Substitutions in a nanobody against a SWIM zinc finger protein

The target was a SWIM zinc finger family protein from Magnetococcales, possibly a single domain of it.

Target sequence: MKELSFLVQNSNDEPHYTVTIRKEKRNVTAFCTCPQGGAGLLCKHRLSLLSGKAKMVIGDNADEVKQITSWIAWTDVGNALNKLAHIQKEIKKAEKEVEEANAGLEKVKQALADARQVLIKAMGD

Starting nanobody, numbered sequentially along the chain: QVQLQESGGGLVQAGGSLRLSCAASGSSISSNQVGWYRQAPGKEREFVAAISRVVKGAYADSVKGRFTISRDNAKNTVYLQMNSLKPEDTAVYYCAVRIWDEENTEYWGQGTQVTVSS

Co-folded model of the target and the binder:
């Protein structure tokens, strides 16, 4: 049984919350005292720490967040996080494709506008 | 169906190095958790190292600083570099893949023997 606790805050306007992460063999559990954690919902505090990010940690043990990455290896939590990361990458790829398509559309719209001006001039003379 | 082919095991003297390879087919290692386990005679199979999209390298305490897991996504292959080998590292080493789908299915290689003589 291994356990780590972190004092966290997302922004200066929020209260401080405590995230507790436990490991027993291949089982990882995480709890947070924030309102979303108490309601049984996934909160940004736990997601951040399970992803190895220490930005929200306001206590003096931010460097211990690195241990969490090792704990989730070969666990259901680690597998779920790996799935999330894969899907997030696919979303970013799709968003970039949409951005490129929109840029291409604007370029063709400008070309249409230019072609119409050429036609107007040709008909004038 | 994922298939795993391990290679690189053998006999080595204490203090030596070996590099194990695990070539995967049927699924991409870049999308899955890949790990190494080992089993010595009379002992339970134990975790050695793992790598995934979110876990860049996790190690058992007994091998930290001596072993390095890495991957080559183009070759769909995972490696275990084993340095400063000790007789207690003697075991059959297994490559394993854990699929991120709903079933959390695990596929295992056949194992490769590593023997470290004193």
């Amino acid at each position: 049984m291994k356990e780590l606790s972190f004092l966290v805050q997302n922004s200066n306007d929020e209260p401080h919350y405590t995230v507790t992460i436990r490991k027993e063999k291949r089982n990882v559990t995480a709890f947070c005292t924030c309102p979303q954690g108490g309601a049984g919902l996934l909160c940004k505090h736990r997601l951040s720490l399970l992803s190895g990010k220490a930005k929200m940690v306001i206590g003096d043990n931010a460097d211990e967040v690195k241990q969490i990455t090792s704990w989730i290896a070969w666990t259901d939590v680690g597998n779920a996080l790996n799935k999330l990361a894969h899907i997030q990458k696919e979303i970013k790829k799709a968003e970039k494709e949409v951005e490129e398509a929109n840029a291409g559309l604007e370029k063709v719209k400008q070309a249409l506008a230019d072609a119409r001006q050429v036609l107007i001039k040709a008909m004038g003379d | 169906q994922v298939q795993l082919q391990e290679s690189g095991g053998g006999l080595v003297q204490a203090g030596g190095s070996l590099r194990l390879s695990c070539a995967a087919s049927g699924s991409s290692i870049s999308s899955n958790q890949v790990g190494w386990y080992r089993q010595a005679p009379g002992k339970e199979r134990e975790f050695v190292a793992a790598i995934s999209r979110v876990v860049k390298g996790a190690y058992a305490d007994s091998v930290k600083g001596r072993f390095t897991i890495s991957r080559d996504n183009a070759k769909n292959t995972v490696y275990l570099q084993m340095n400063s080998l000790k007789p207690e590292d003697t075991a059959v080493y297994y490559c394993a893949v854990r699929i991120w789908d709903e079933e959390n299915t695990e596929y295992w290689g056949q194992g490769t023997q590593v023997t470290v003589s004193s």

All structures and outcomes described here were computed, and none was measured in an experiment.

Candidate 1. The Asp101→Pro variant was predicted to bind worse than the starting design, which served as the baseline. Asp101, in the binder's CDR3, had no consistent contact with the target, and the variant could not be placed with confidence. Contacts therefore did not explain the loss, although proline may have restricted the shape of the loop.

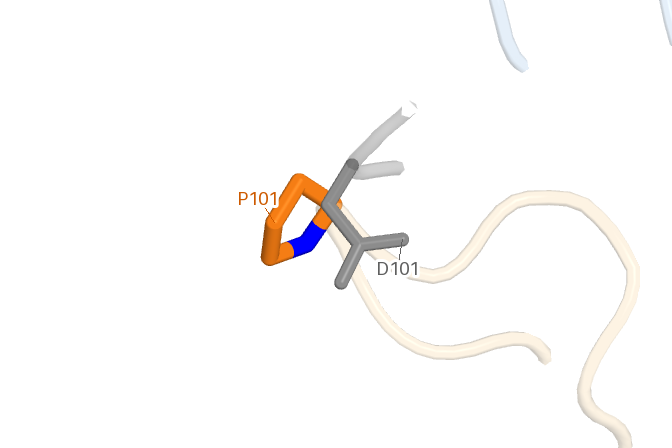
Asp101→Pro, with the old side chain gray and the new one orange; target residues, blue in close-ups, were too distant to draw. In every panel, a dashed line is a polar contact in that particular model; the discussion ignores those that don't recur across predictions.

Candidate 2. Gly35→Ser was tried in CDR1, and modelled binding dropped sharply. The glycine had only grazed the target's Trp74, and the serine variant gave no reliable arrangement of the complex. Since glycine has no side chain, one inference was that even a small addition crowded this spot.

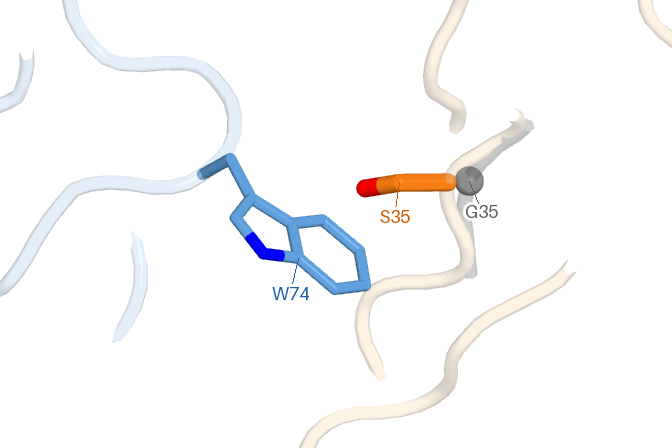
Gly35→Ser beside target Trp74, with the variant laid onto the earlier design's pose.

Candidate 3. For Asn104→Asp in CDR3, the predicted binding verdict was unfavorable. The asparagine had hydrogen-bonded to the target's Asn79, while the variant's placement was too uncertain to assign contacts. Aspartate has a similar shape but carries a negative charge, which may have been unwelcome near the target's Asp76.

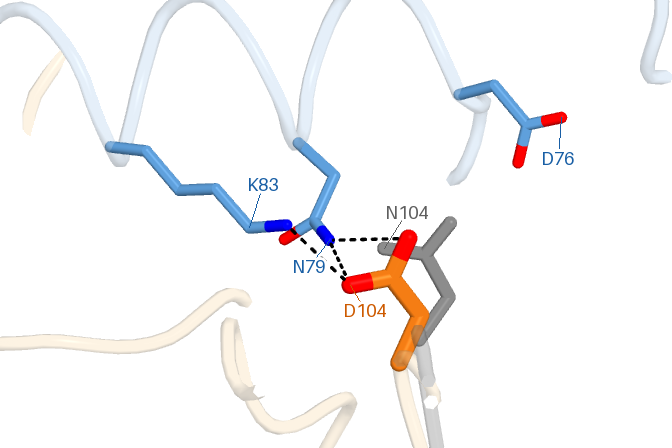
Asn104→Asp with target Asp76, Asn79 and Lys83.

Candidate 4. When Gly35→His was applied to the binder, predicted binding went down steeply. A bulky ring replaced the glycine that had brushed the target's Trp74, and no dependable complex emerged. As with serine, lack of room was a plausible cause. The starting design remained the baseline.

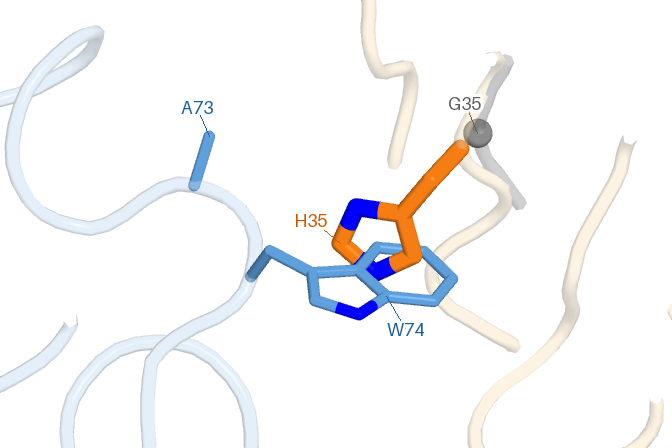
Gly35→His near target Ala73 and Trp74, with the variant laid onto the earlier design's pose.

Candidate 5. The Gln33→Glu variant was predicted to bind better and became the baseline. In CDR1, glutamine had rested against the target's Trp74 and hydrogen-bonded to its backbone and to Asn79. Glutamate kept both Trp74 interactions, gave up Asn79 and added packing against Ala73. The binder's Arg98 lost its hydrogen bond to the Trp74 backbone, and its Ile99 lost a backbone bond to Asn79. The new packing or charge may have outweighed these losses, but the contacts gave no clear explanation.

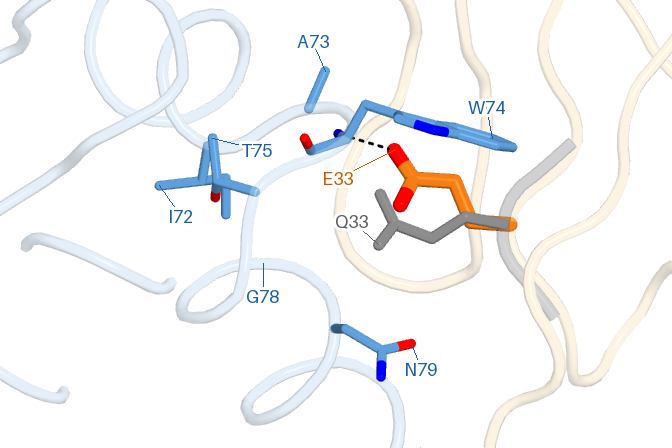
Gln33→Glu among target residues including Ala73, Trp74 and Asn79.

Candidate 6. Arg53→Leu was tried in CDR2, and modelled binding rose. Arginine had lain against the target's Ala85, with its positive charge close to that of Lys89. Leucine kept the backbone hydrogen bond to Asn82 and nestled against Asn82, Ala85, His86 and Lys89 along the target helix. Relief of repulsion and a better nonpolar fit probably helped, even though binder Tyr37 lost its hydrogen bond to target Trp74 and binder Trp100 lost contact with target Ile87. The substitution was carried forward with Glu33.

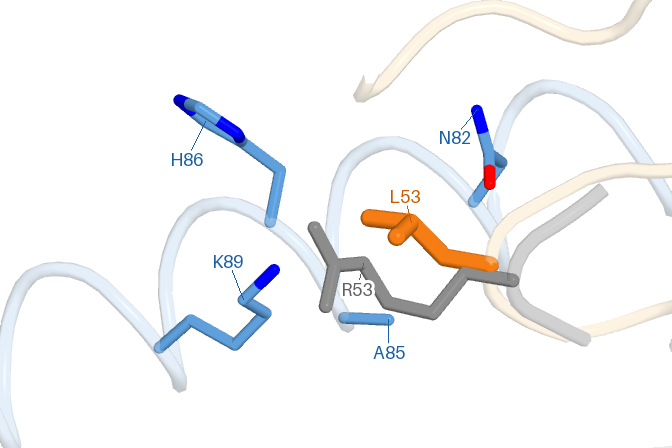
Arg53→Leu with target Asn82, Ala85, His86 and Lys89.

Candidate 7. For Ile99→Glu in CDR3, the predicted binding verdict was neutral, so the baseline stood. Isoleucine had made only marginal contact with the target's Asn79, to which the glutamate's backbone and binder Asn104 now formed hydrogen bonds. Meanwhile, binder Ser31 lost its bond to target His86, and Leu53 came away from target Lys89. Position 99 engaged through its backbone, which may explain why such a different side chain mattered little.

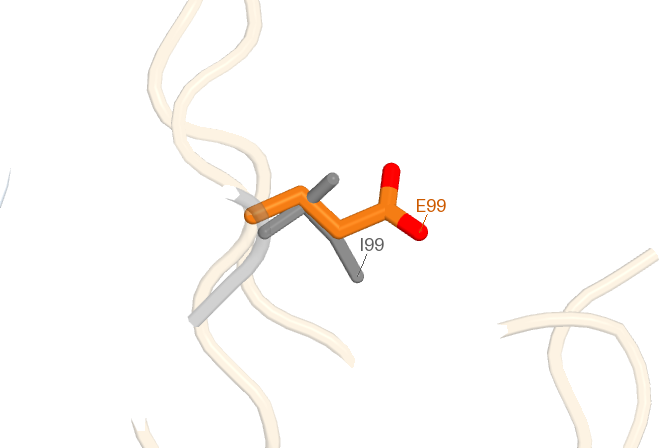
Ile99→Glu, with no target residue near enough to be drawn.

Candidate 8. When Glu106→Gln was applied to CDR3, predicted binding stayed flat, and the substitution was not kept. Glutamate had formed a salt bridge with the target's Arg26 and a hydrogen bond with Trp74, whereas glutamine merely skimmed Trp74. Those polar interactions apparently brought little net benefit, as can happen when water competes for the same groups.

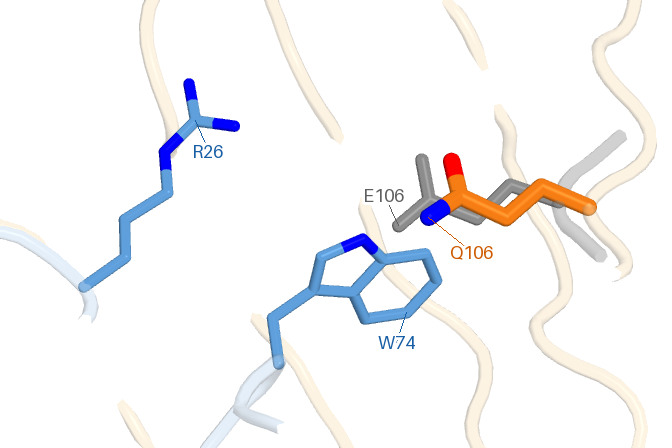
Glu106→Gln with target Arg26 and Trp74.

Candidate 9. The Arg98→Glu variant was predicted to bind worse. This CDR3 arginine had formed a salt bridge with the target's Asp76 and a hydrogen bond to the Thr75 backbone, despite lying near the positive Arg26. Glutamate still leaned on target Trp74 and Asn79, but lost both polar links and set a negative charge beside Asp76. That reversal probably cost more than was gained from new hydrogen bonds made by the binder's Tyr37, Ser52 and Trp100.

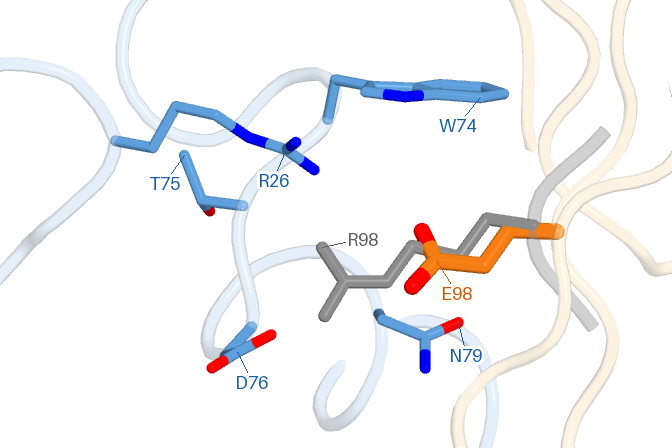
Arg98→Glu with target Arg26, Trp74, Thr75, Asp76 and Asn79.

Candidate 10. Ala50→Gly was tried in CDR2, and modelled binding fell. Alanine had lightly touched the target's Ala73 and Trp74, while glycine held no lasting contact, though binder Tyr37 regained its hydrogen bond to Trp74. Removing the methyl group may have left a small gap or loosened the binder's backbone.

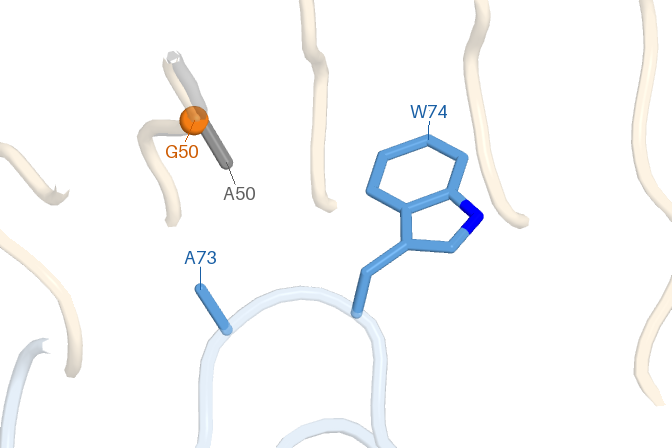
Ala50→Gly with target Ala73 and Trp74.

Candidate 11. For Ala96→Asp in CDR3, the predicted binding verdict was strongly unfavorable. Both residues sat against the target's Trp74, but aspartate probably buried a charge where a methyl group had fitted. The binder's Arg98 and Glu106 also lost their hydrogen bonds to the target's Thr75 backbone and Trp74, respectively. New packing by binder Phe47 on Trp74 and by Val55 on target Thr69 did not compensate.

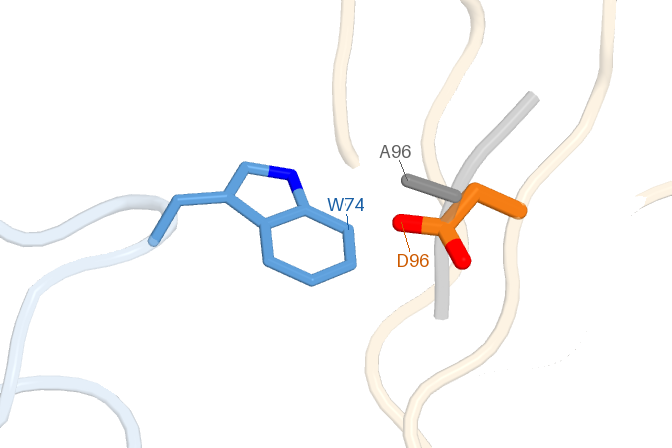
Ala96→Asp beside target Trp74.

Candidate 12. When Gly35→Arg was applied to the binder, predicted binding went far down. Arginine pressed against the target's Trp74, which glycine had scarcely reached, and binder Asn104 gained a hydrogen bond to target Asn79. However, Leu53 lost its packing on target Asn82, and Arg98 its bond to the target's Thr75 backbone. Together with serine and histidine, this suggested that a side chain here disturbed the fit around Trp74.

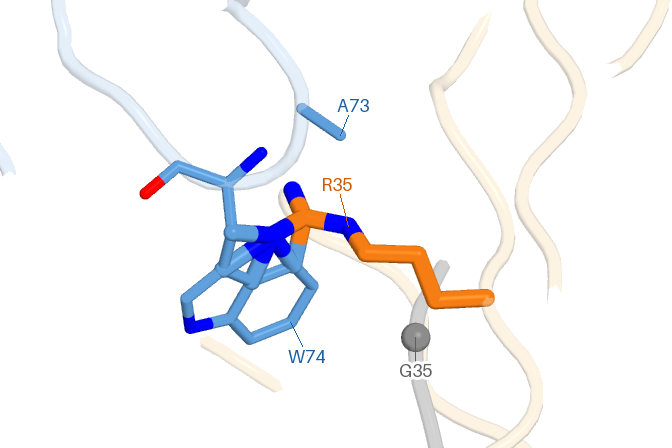
Gly35→Arg with target Ala73 and Trp74.

Candidate 13. The Arg98→His variant was predicted to bind worse. Histidine preserved packing against the target's Trp74 and Asn79, but made neither the Asp76 salt bridge nor the Thr75 backbone bond. Binder Leu53 also lost its packing on target Lys89. Since glutamate and the mostly neutral histidine both fell short, arginine's reach and positive charge seemed to be what this position needed.

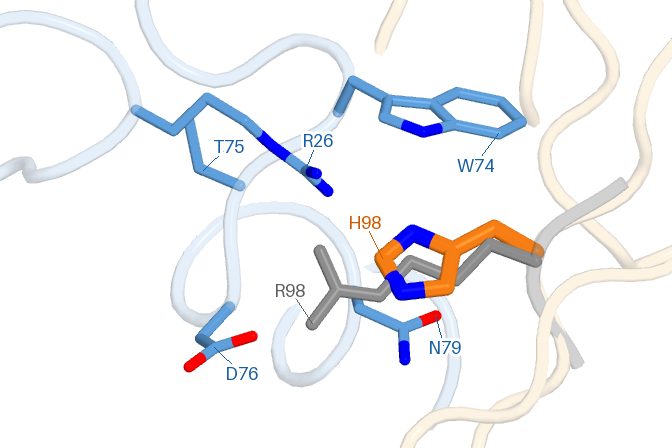
Arg98→His with target Arg26, Trp74, Thr75, Asp76 and Asn79.

Candidate 14. Ala50→Ile was tried, and modelled binding held steady. Isoleucine made fuller contact with the target's Ala73 and Trp74, and the binder gained hydrogen bonds to Asn79 and Asn82. Packing was lost elsewhere, against target Ser70, Asn79 and Lys89, so gains and losses may have cancelled. The position evidently had room for a larger nonpolar group, but the baseline kept alanine.

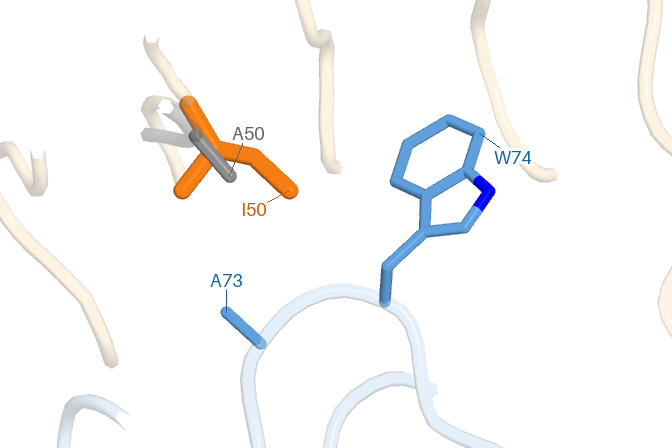
Ala50→Ile with target Ala73 and Trp74.

Candidate 15. For Asn32→Tyr in CDR1, the predicted binding verdict was favorable, and tyrosine joined the baseline. Neither residue did more than brush the target's Asn82, so direct contact did not explain the gain. In CDR3, however, Trp100 and the Ile99 backbone formed hydrogen bonds with target Asn79, while binder Leu53 and Arg98 lost packing on Lys89 and Asn79, respectively. The aromatic ring may have acted indirectly by settling CDR3.

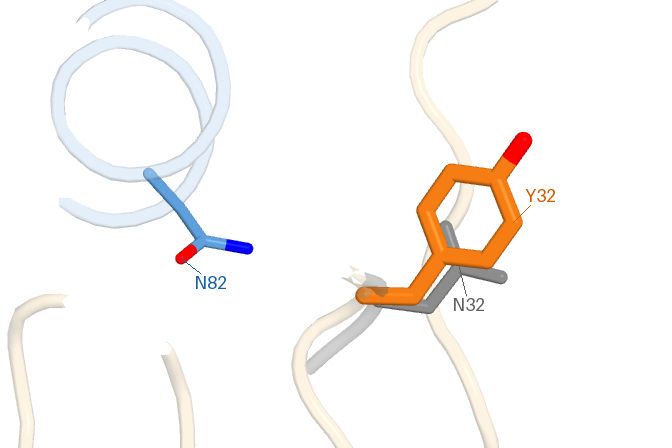
Asn32→Tyr beside target Asn82.

Candidate 16. When Asn104→Gly was applied, predicted binding stayed level, and the baseline was unchanged. Asparagine had hydrogen-bonded to the target's Asp76 and Asn79, whereas glycine hardly reached Asn79. Binder Trp100 also lost its bonds to Asn79, while Arg98 regained packing there. The amide thus seemed dispensable, suggesting that the earlier aspartate had suffered mainly from its charge, although it was tested on a different baseline.

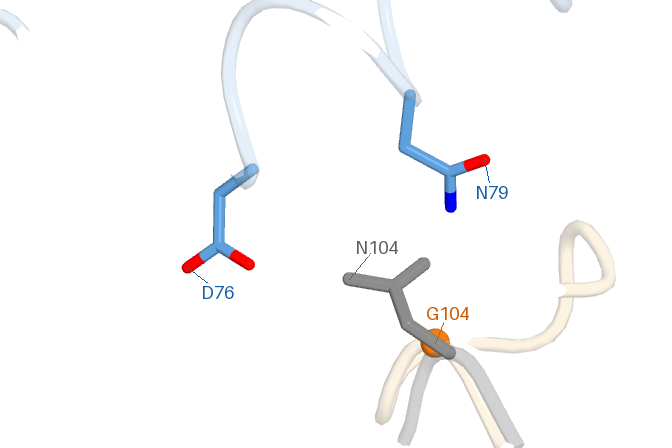
Asn104→Gly with target Asp76 and Asn79.

Candidate 17. The Val54→Gly variant was predicted to bind worse and was set aside. In CDR2, valine had rested on the target's Leu81 and Asn82, and glycine retained only a faint contact with Asn82. Binder Val55 lost its packing on target Ala73 and Trp100 lost a hydrogen bond to target Asn79, though Arg98 again lay against Asn79. Lost nonpolar contact and a more flexible loop were likely causes.

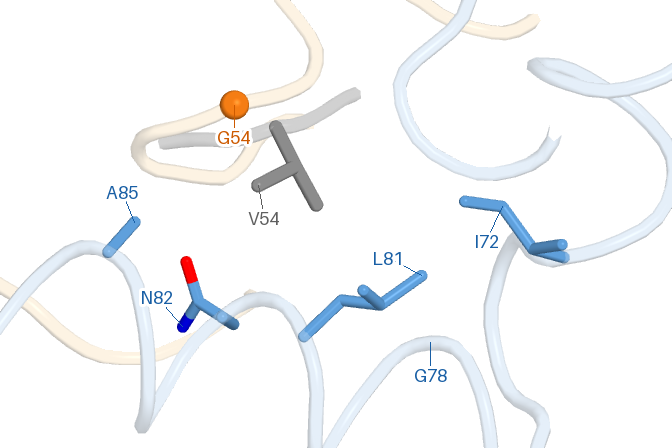
Val54→Gly among target residues including Ile72, Leu81 and Asn82.

The best design overall combined Asn32→Tyr, Gln33→Glu and Arg53→Leu. It was predicted to bind far better than the starting nanobody, with moderate confidence in the modelled interface.

Final sequence: QVQLQESGGGLVQAGGSLRLSCAASGSSISSYEVGWYRQAPGKEREFVAAISLVVKGAYADSVKGRFTISRDNAKNTVYLQMNSLKPEDTAVYYCAVRIWDEENTEYWGQGTQVTVSS

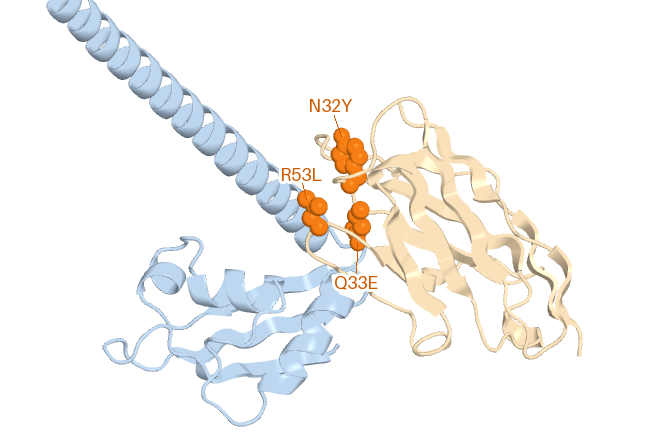
The whole final complex, with the target pale blue, the binder pale orange and the side chains that differ from the start as orange spheres.

The predictions favored a binder that enclosed the target's Trp74 while leaving it room. That meant glycine at binder position 35, a small nonpolar alanine at 96, and alanine or isoleucine at 50, with Glu33 and the framework's Tyr37 supplying packing and hydrogen bonds. At 98 they favored a long, positive arginine that reached the target's Asp76 and Thr75 backbone.

Along the target helix from Asn79 to His86, the predictions favored nonpolar side chains at binder positions 53 and 54. The binder's Ser31 and Trp100 also contacted this helix, but were never substituted. Tyrosine was preferred at 32, probably for an indirect effect, and positions 99, 104 and 106 each tolerated a substitution. The changes to avoid, by these predictions, were a side chain at 35, negative charge at 96, 98 or 104, histidine at 98, a return to arginine at 53, glycine at 50 or 54, and proline at 101.